The target is a YCII-related domain-containing protein.

Target sequence: MRVMVMIEGAGADEDKIAPTEEMLAAMGAYNEELVNAGIMLDGQGLKPTSAGARLVFEGGTTSVVDGPFTESKEIIAGFWLWEVSSLEEAVEWAKKCPVDPDSGLRQVLELRPIFEAEDFGDEFTPELREKEAALAERIREQHPNG

Starting minibinder sequence: SRRRFTFSEAFAYSIQQGQLELLLRRMPPEVAAEPRRLLREYEEALRKAGRDPRYRERAIEIAERLAAAEGIPPEFARKAREMLEFLRRQ

The predicted pose of the binder on its target:
Amino acid sequence: MRVMVMIEGAGADEDKIAPTEEMLAAMGAYNEELVNAGIMLDGQGLKPTSAGARLVFEGGTTSVVDGPFTESKEIIAGFWLWEVSSLEEAVEWAKKCPVDPDSGLRQVLELRPIFEAEDFGDEFTPELREKEAALAERIREQHPNG
Amino acid sequence: SRRRFTFSEAFAYSIQQGQLELLLRRMPPEVAAEPRRLLREYEEALRKAGRDPRYRERAIEIAERLAAAEGIPPEFARKAREMLEFLRRQ
Repeated sequence: MRVMVMIEGAGADEDKIAPTEEMLAAMGAYNEELVNAGIMLDGQGLKPTSAGARLVFEGGTTSVVDGPFTESKEIIAGFWLWEVSSLEEAVEWAKKCPVDPDSGLRQVLELRPIFEAEDFGDEFTPELREKEAALAERIREQHPNG
Repeated sequence: SRRRFTFSEAFAYSIQQGQLELLLRRMPPEVAAEPRRLLREYEEALRKAGRDPRYRERAIEIAERLAAAEGIPPEFARKAREMLEFLRRQ
């Protein structure tokens, strides 16, 4: 099963904690362990919301709102995609993530299982599955491995 | 600046390090050997930098070599440069 692992930023409290180079090295070693175990499929760090935008579709109107999003309490700073046998396995891997126990800040990793084909009912017909497979092939052709 | 890394920044950059490792696994082993060795040395230099500032300069030097390594994909070089830029801002 695939799981998205979301890293929440601390918002206004991020300046109260400053991870050291030693913490960065521990995090790097953790990521190497995830890759070596075949757990890590992908992952990205995200720029601050000040570099982002939102589109809001409401009542037939579309509006574009530039960042920052100061009202948001669950700012995502990065994510992983993991391949695991169960959510319980993902939780055990997540417990190994290097954190500073003395930070005094609330640190959150949110684990969310990703939909797989078997999670869909008969409304996901053979015709729709074939269409999705053809689209996925076109995407791979447009973005070949470098 | 005396500002170190925030929690969010530390996670974001650690994920980029994992992306470098994934890219190396897609490369022929003979091409990946030196960049993989440099990544391990980078992590060790960072671990030592908390107790000896000279290892922070060593980590920066290694990140520069990663970004300039021969035969690496442009995506690898770009991510190594992002990692380098992050360290220099601190």

Every structure described here, and every gain, loss or lack of change in binding, is a computed estimate rather than a measurement.

What does R40M, in the binder's second helix, do? It is predicted to leave binding about the same. Neither arginine nor methionine keeps a steady contact with the target here, so removing the charge appears to cost little. The starting design remains the current lead.

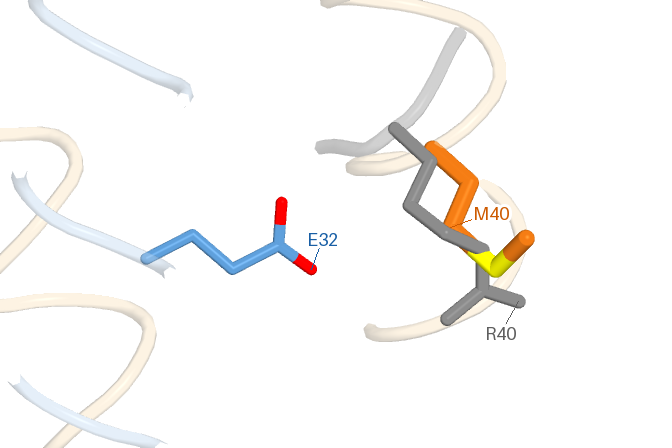
R40M beside target E32, with the old side chain in gray, the new one in orange and the target in blue. Each close-up shows one of several predicted models, with close polar atoms joined by dashes; a bond that most other predictions lack is treated as absent in the text.

How does T6K fare in the binder's opening loop? Predicted binding holds level. Threonine rests against target E14 and hydrogen-bonds to it, whereas lysine only grazes target E14, D15 and P19. New contacts nearby may compensate, including a salt bridge from binder R2 to target E22 and a backbone hydrogen bond from binder F5 to target P19. The swap is not kept.

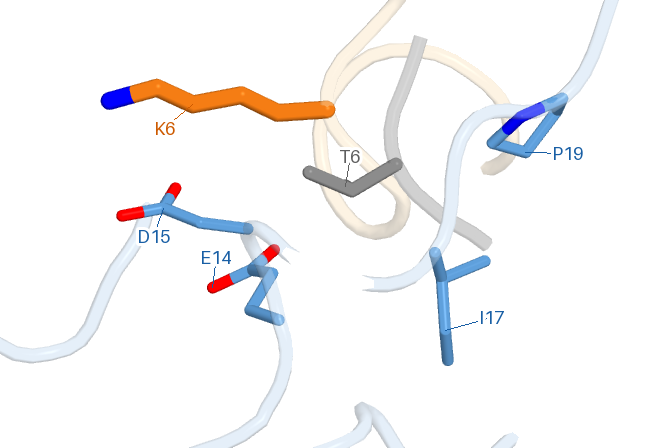
T6K with target E14, D15, I17 and P19.

What follows from S14H in the binder's first helix? No real change in binding is predicted, and serine stays. Histidine also lies against target M27 and hydrogen-bonds to target N31, which may explain why the larger side chain is tolerated despite some shuffling of neighboring contacts.

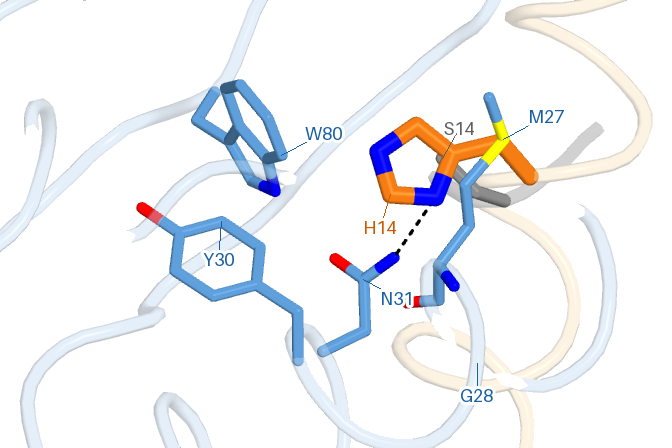
S14H with target M27, G28, Y30, N31 and W80.

Further along that helix, what is the effect of E21F? This swap is predicted to improve binding. The binder's glutamate sits against target E32 and V35, bringing two negative charges close together. Phenylalanine touches the same pair, so the gain probably comes from relieving that repulsion and giving the valine a nonpolar partner. The E21F design becomes the current lead.

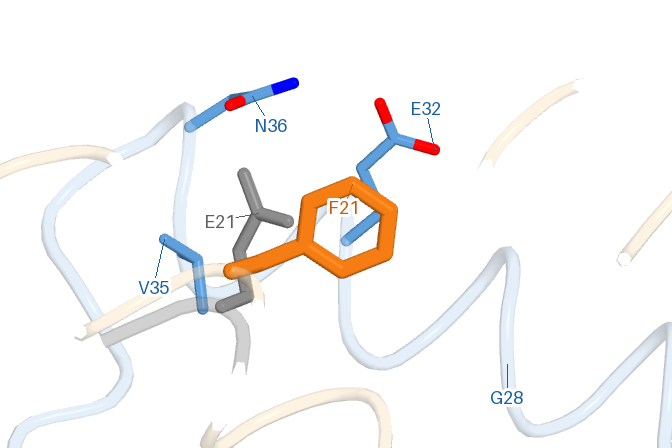
E21F with target G28, E32, V35 and N36.

What happens with Q17E, also in the first helix? Binding is expected to stay much as it is. Glutamine lies against target G28, while glutamate only brushes it, and binder F11 picks up a contact with target M27. Close contact with that glycine seems to matter little, and the current lead stands.

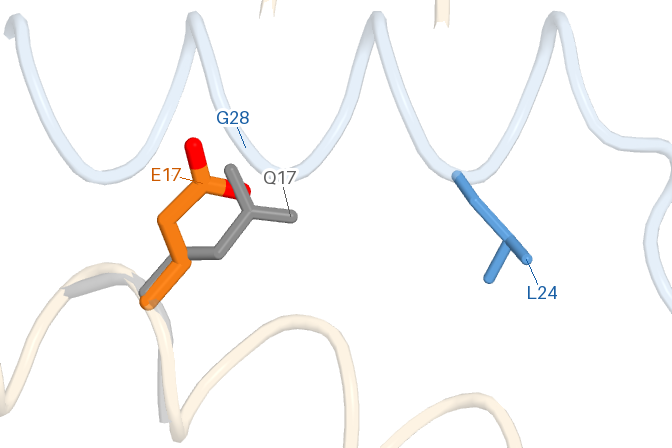
Q17E with target L24 and G28.

How does R26Y/G50H, with one swap in each of the first two helices, compare? The pair is predicted to impair binding and is dropped. Binder R26 hydrogen-bonds to the backbone of target N145, but tyrosine finds no lasting contact. At binder position 50, glycine skims target E21, and histidine does little more with target E21 and E22. The lost hydrogen bond is a plausible cause, though neither swap is tested alone.

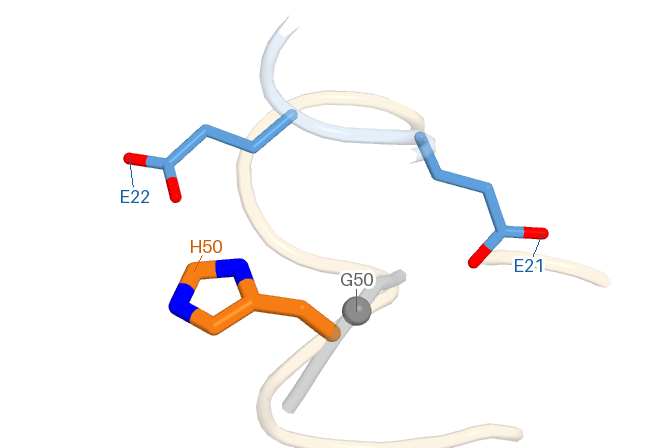
G50H with target E21 and E22.

What comes of I15N/F21E, both in the first helix? The prediction is impaired binding, so the current lead is retained. Binder I15 normally nestles against target G43, Q44 and W80, and binder F21 against target E32 and V35. The variant cannot be placed reliably on the target, leaving its contacts unknown. A polar amide may suit the tryptophan patch poorly, and glutamate may bring back the repulsion, but this round cannot separate the two.

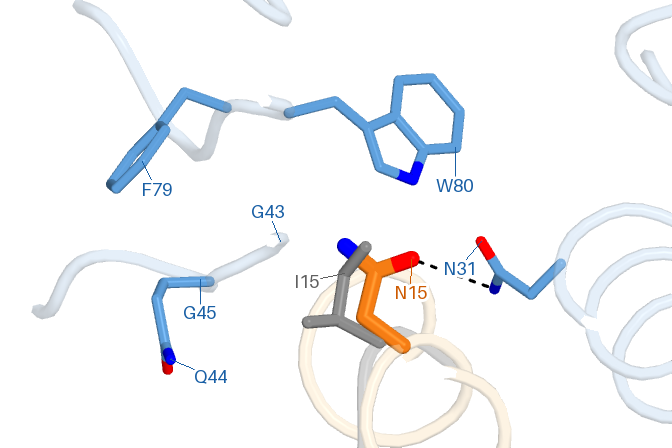
I15N with target N31, G43, Q44, G45, F79 and W80.

Where does Q19K/E43N, spanning the first and second helices, leave the design? Together these swaps are predicted to improve binding. Binder K19 keeps glutamine's hydrogen bond to the backbone of target G43 and trades one with target Q44 for a salt bridge to target D42. Binder N43 sits only lightly against the target helix, giving up glutamate's hydrogen bond to the backbone of target A29 but removing a negative charge near target E32. Both changes plausibly suit an acidic surface, and neither can take sole credit. Both enter the current lead.

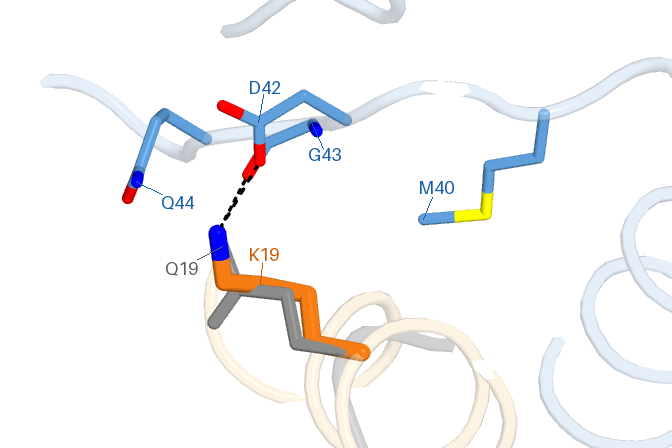
Q19K with target M40, D42, G43 and Q44.

What is the result of I15V in the first helix? Predicted binding is essentially unchanged. In this comparison isoleucine contacts target G43 and Q44, while valine contacts target G43 and W80. A slightly smaller branched, nonpolar side chain apparently serves about as well against these strands. Isoleucine is retained.

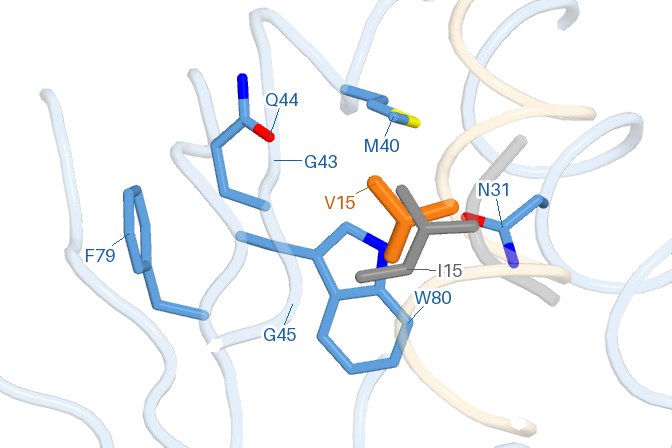
I15V with nearby target residues, including G43, Q44 and W80.

How does the design respond to Y42Q in the second helix? Binding is predicted to improve, and the swap joins the current lead. Neither tyrosine nor glutamine has a persistent contact with the target. Elsewhere, binder F5 gains a contact with target E21, and binder L46 loses those with target L24 and A25. The contacts do not explain the gain.

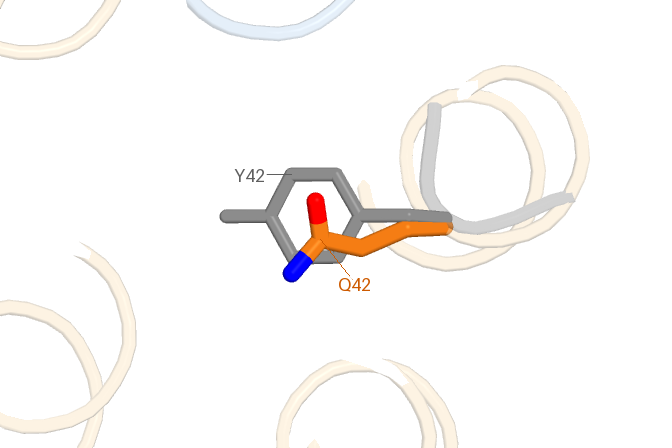
Y42Q, with no target residue close enough to be drawn.

What about A10P/R40K, in the first and second helices respectively? This combination is predicted to impair binding severely and is discarded. In the current lead, binder A10 rests on target P19, and binder R40 now forms a salt bridge with target E32. No dependable bound arrangement emerges for the variant. Proline is the likelier culprit, since it lacks the backbone hydrogen that a helix uses for bonding, while lysine preserves arginine's charge. That remains an inference, because the swaps come together.

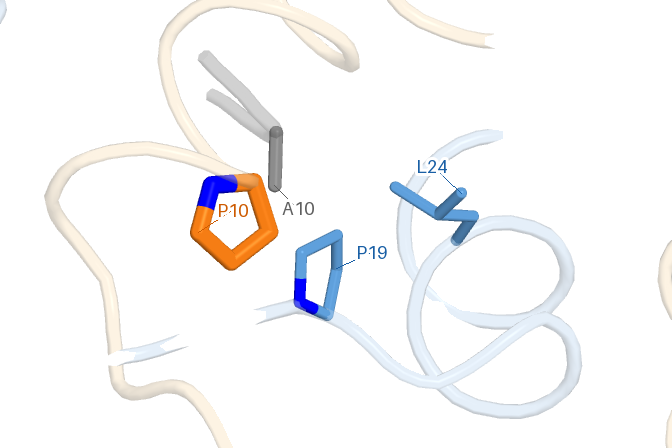
A10P with target P19 and L24.

What does the first-helix swap F21E do on its own? It is predicted to impair binding, so phenylalanine stays. Glutamate still reaches target E32 and V35, but again sets like charges side by side. Binder R25 also loses its hydrogen bond to the backbone of target V35, and binder N43 and R47 no longer press against target A25. The exchange has now been made in both directions, and both results suggest that an acid is a poor neighbor for target E32.

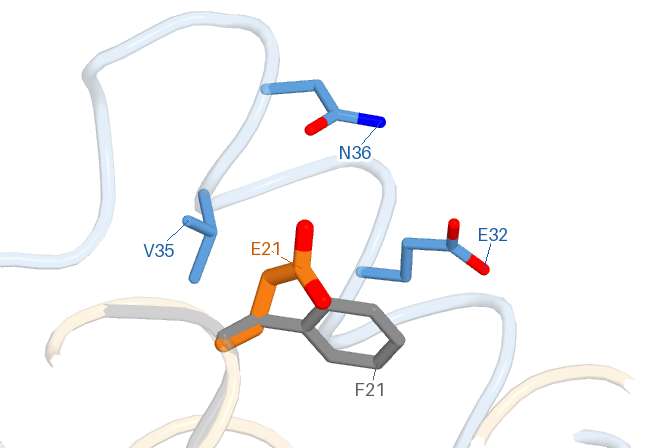
F21E with target E32, V35 and N36.

How does R4P turn out in the opening loop? Its predicted effect on binding is neutral. Proline leans on target A18 just as arginine does, although binder T6 slips away from target E14. The contact seems not to need a charge, and loops generally accommodate proline more easily than helices do. The current lead is unchanged.

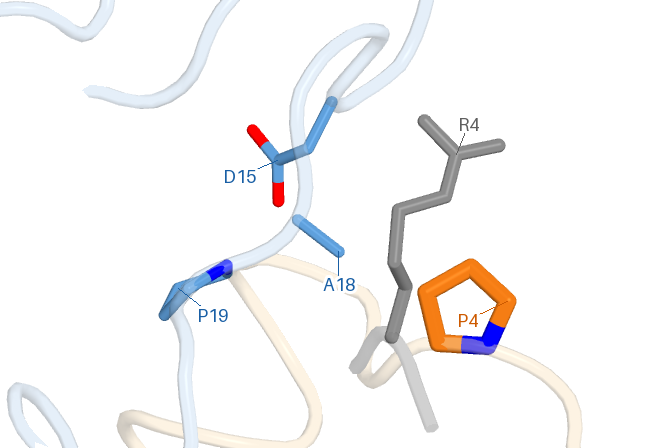
R4P with target D15, A18 and P19.

What happens when the first helix takes F11L? Modelled binding stays about level. Phenylalanine spans target I7, M27, G45, G78, F79 and W80, whereas leucine reaches only target I7 and A77. Some neighboring contacts also disappear, while binder S8 gains one with target P48. The contacts do not explain why so much can be given up at no evident cost, though leucine does keep the position hydrophobic. Phenylalanine remains.

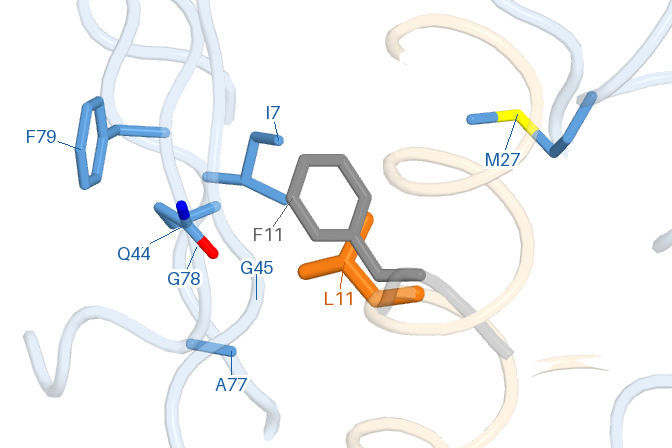
F11L with target I7, M27, Q44, G45, A77, G78 and F79.

And N43M, in the second helix? This round brings no appreciable shift in predicted binding, and asparagine is kept. In the current lead it touches target A25 and G28 and hydrogen-bonds to the backbone of the former; methionine retains only the glycine contact. That hydrogen bond therefore looks dispensable, and both side chains avoid placing an acid near target E32.

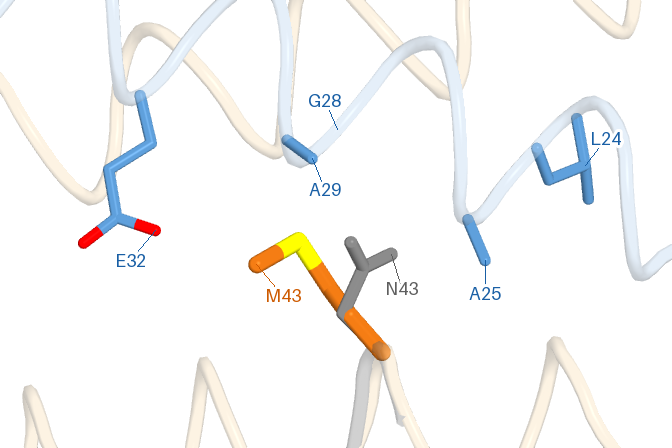
N43M with target L24, A25, G28, A29 and E32.

What is the outcome of R25N, late in the first helix? The two designs are predicted to bind about equally well. Arginine lies along target V35 and hydrogen-bonds to its backbone, while the shorter asparagine scarcely reaches it. Those contacts seem to contribute little, and the current lead carries on as it is.

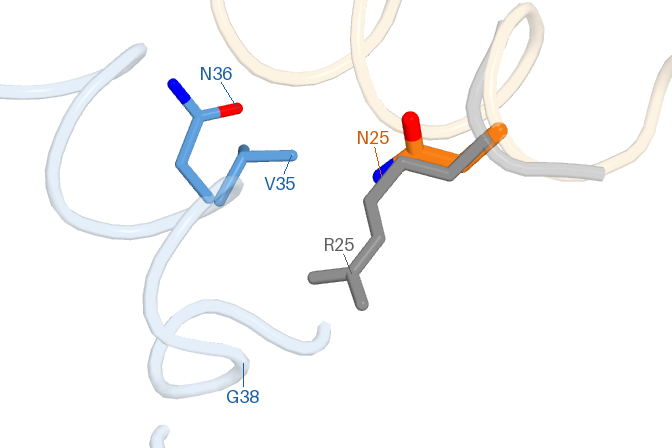
R25N with target V35, N36 and G38.

How does S8K/G18M play out in the first helix? Computed binding hardly moves. Binder K8 gives up serine's hydrogen bonds to target E14 and instead lies against target E14 and P48. Binder M18 settles against target N31, M40 and G43, in an area where glycine makes only glancing contact. Among other shifts, binder F7 loses touch with target I7 and G9. Gains and losses may cancel, or both swaps may be neutral; neither is carried forward.

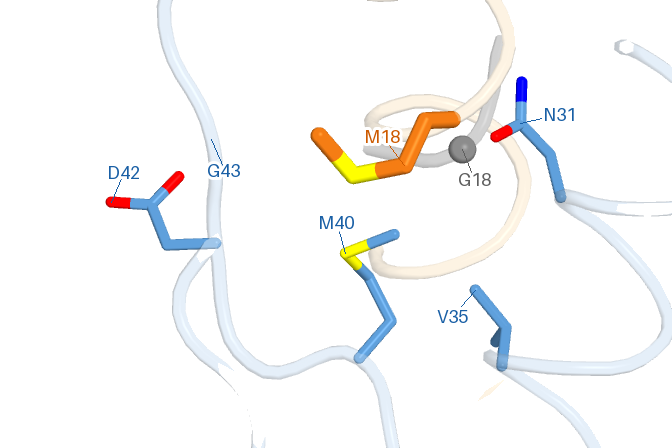
G18M with target N31, V35, M40, D42 and G43.

What does T6G/F7Y do where the opening loop meets the first helix? It is predicted neither to improve nor to impair binding noticeably, and it is set aside. Glycine loses threonine's contact with target E14 and just brushes target P19. Tyrosine keeps phenylalanine's contacts with target I7, G9, E14, I17 and A77 and adds target P19, while binder R4 gains a hydrogen bond to the backbone of target A18. Keeping an aromatic ring probably preserves the fit.

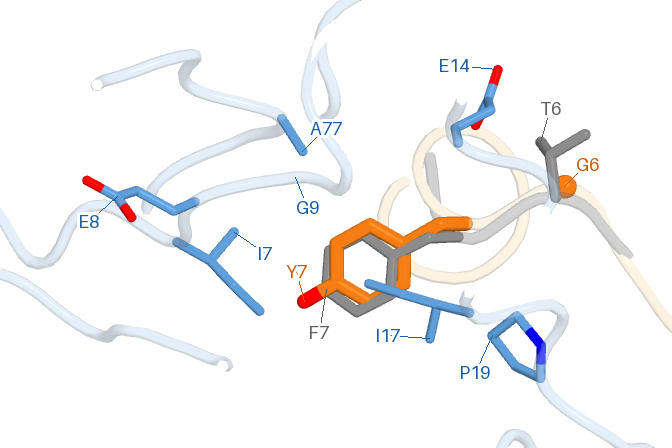
T6G/F7Y with target I7, E8, G9, E14, I17, P19 and A77.

The best design overall carries Q19K/E21F/Y42Q/E43N, which together are predicted to improve binding greatly over the start, and its interface is modelled with confidence.

Final sequence: SRRRFTFSEAFAYSIQQGKLFLLLRRMPPEVAAEPRRLLREQNEALRKAGRDPRYRERAIEIAERLAAAEGIPPEFARKAREMLEFLRRQ

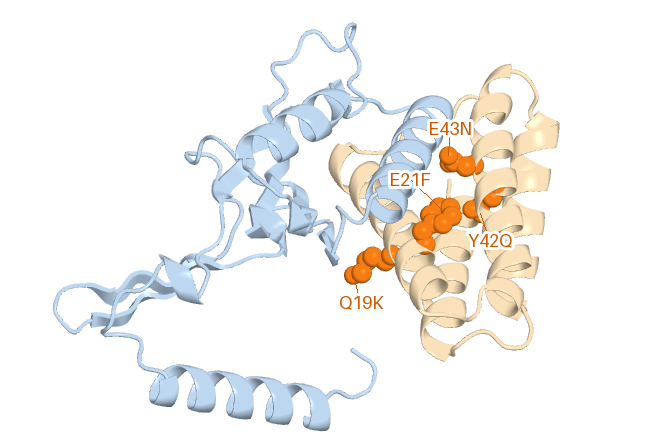
The whole final complex, with the target in pale blue, the binder in pale orange and the side chains that differ from the start as orange spheres.

What, then, does this target want from a binder? The predictions favor a helix that lays nonpolar side chains across the target's strands and the adjoining helix. Binder F7 covers the area around target I7, I17 and A77, binder F11 and I15 meet around target W80, and binder F21 and L22 flank target V35. Exact size appears negotiable, since leucine is tolerated at binder position 11, valine at 15 and, alongside another swap, tyrosine at 7. Polar contacts border this face, with binder S8 hydrogen-bonding to target E14 and binder S14 to target N31, though neither position strictly needs serine.

The clearest predicted preference is for phenylalanine over glutamate at binder position 21, beside target E32. Lysine at binder position 19, facing target D42, and an uncharged residue at binder position 43 are favored as a pair. Binder R40 and R56 fit the same pattern, forming salt bridges with target E32 and E21 respectively. Glutamine is also preferred to tyrosine at binder position 42, for reasons the contacts leave open.

The predictions argue most directly against an acid at binder position 21. With less certainty, because each was tested alongside another swap, they also discourage proline at helical position 10, a polar side chain at 15 and the loss of arginine at 26. The favored binder has an unbroken first helix with a hydrophobic face, and neutral or positive side chains facing target E32 and D42.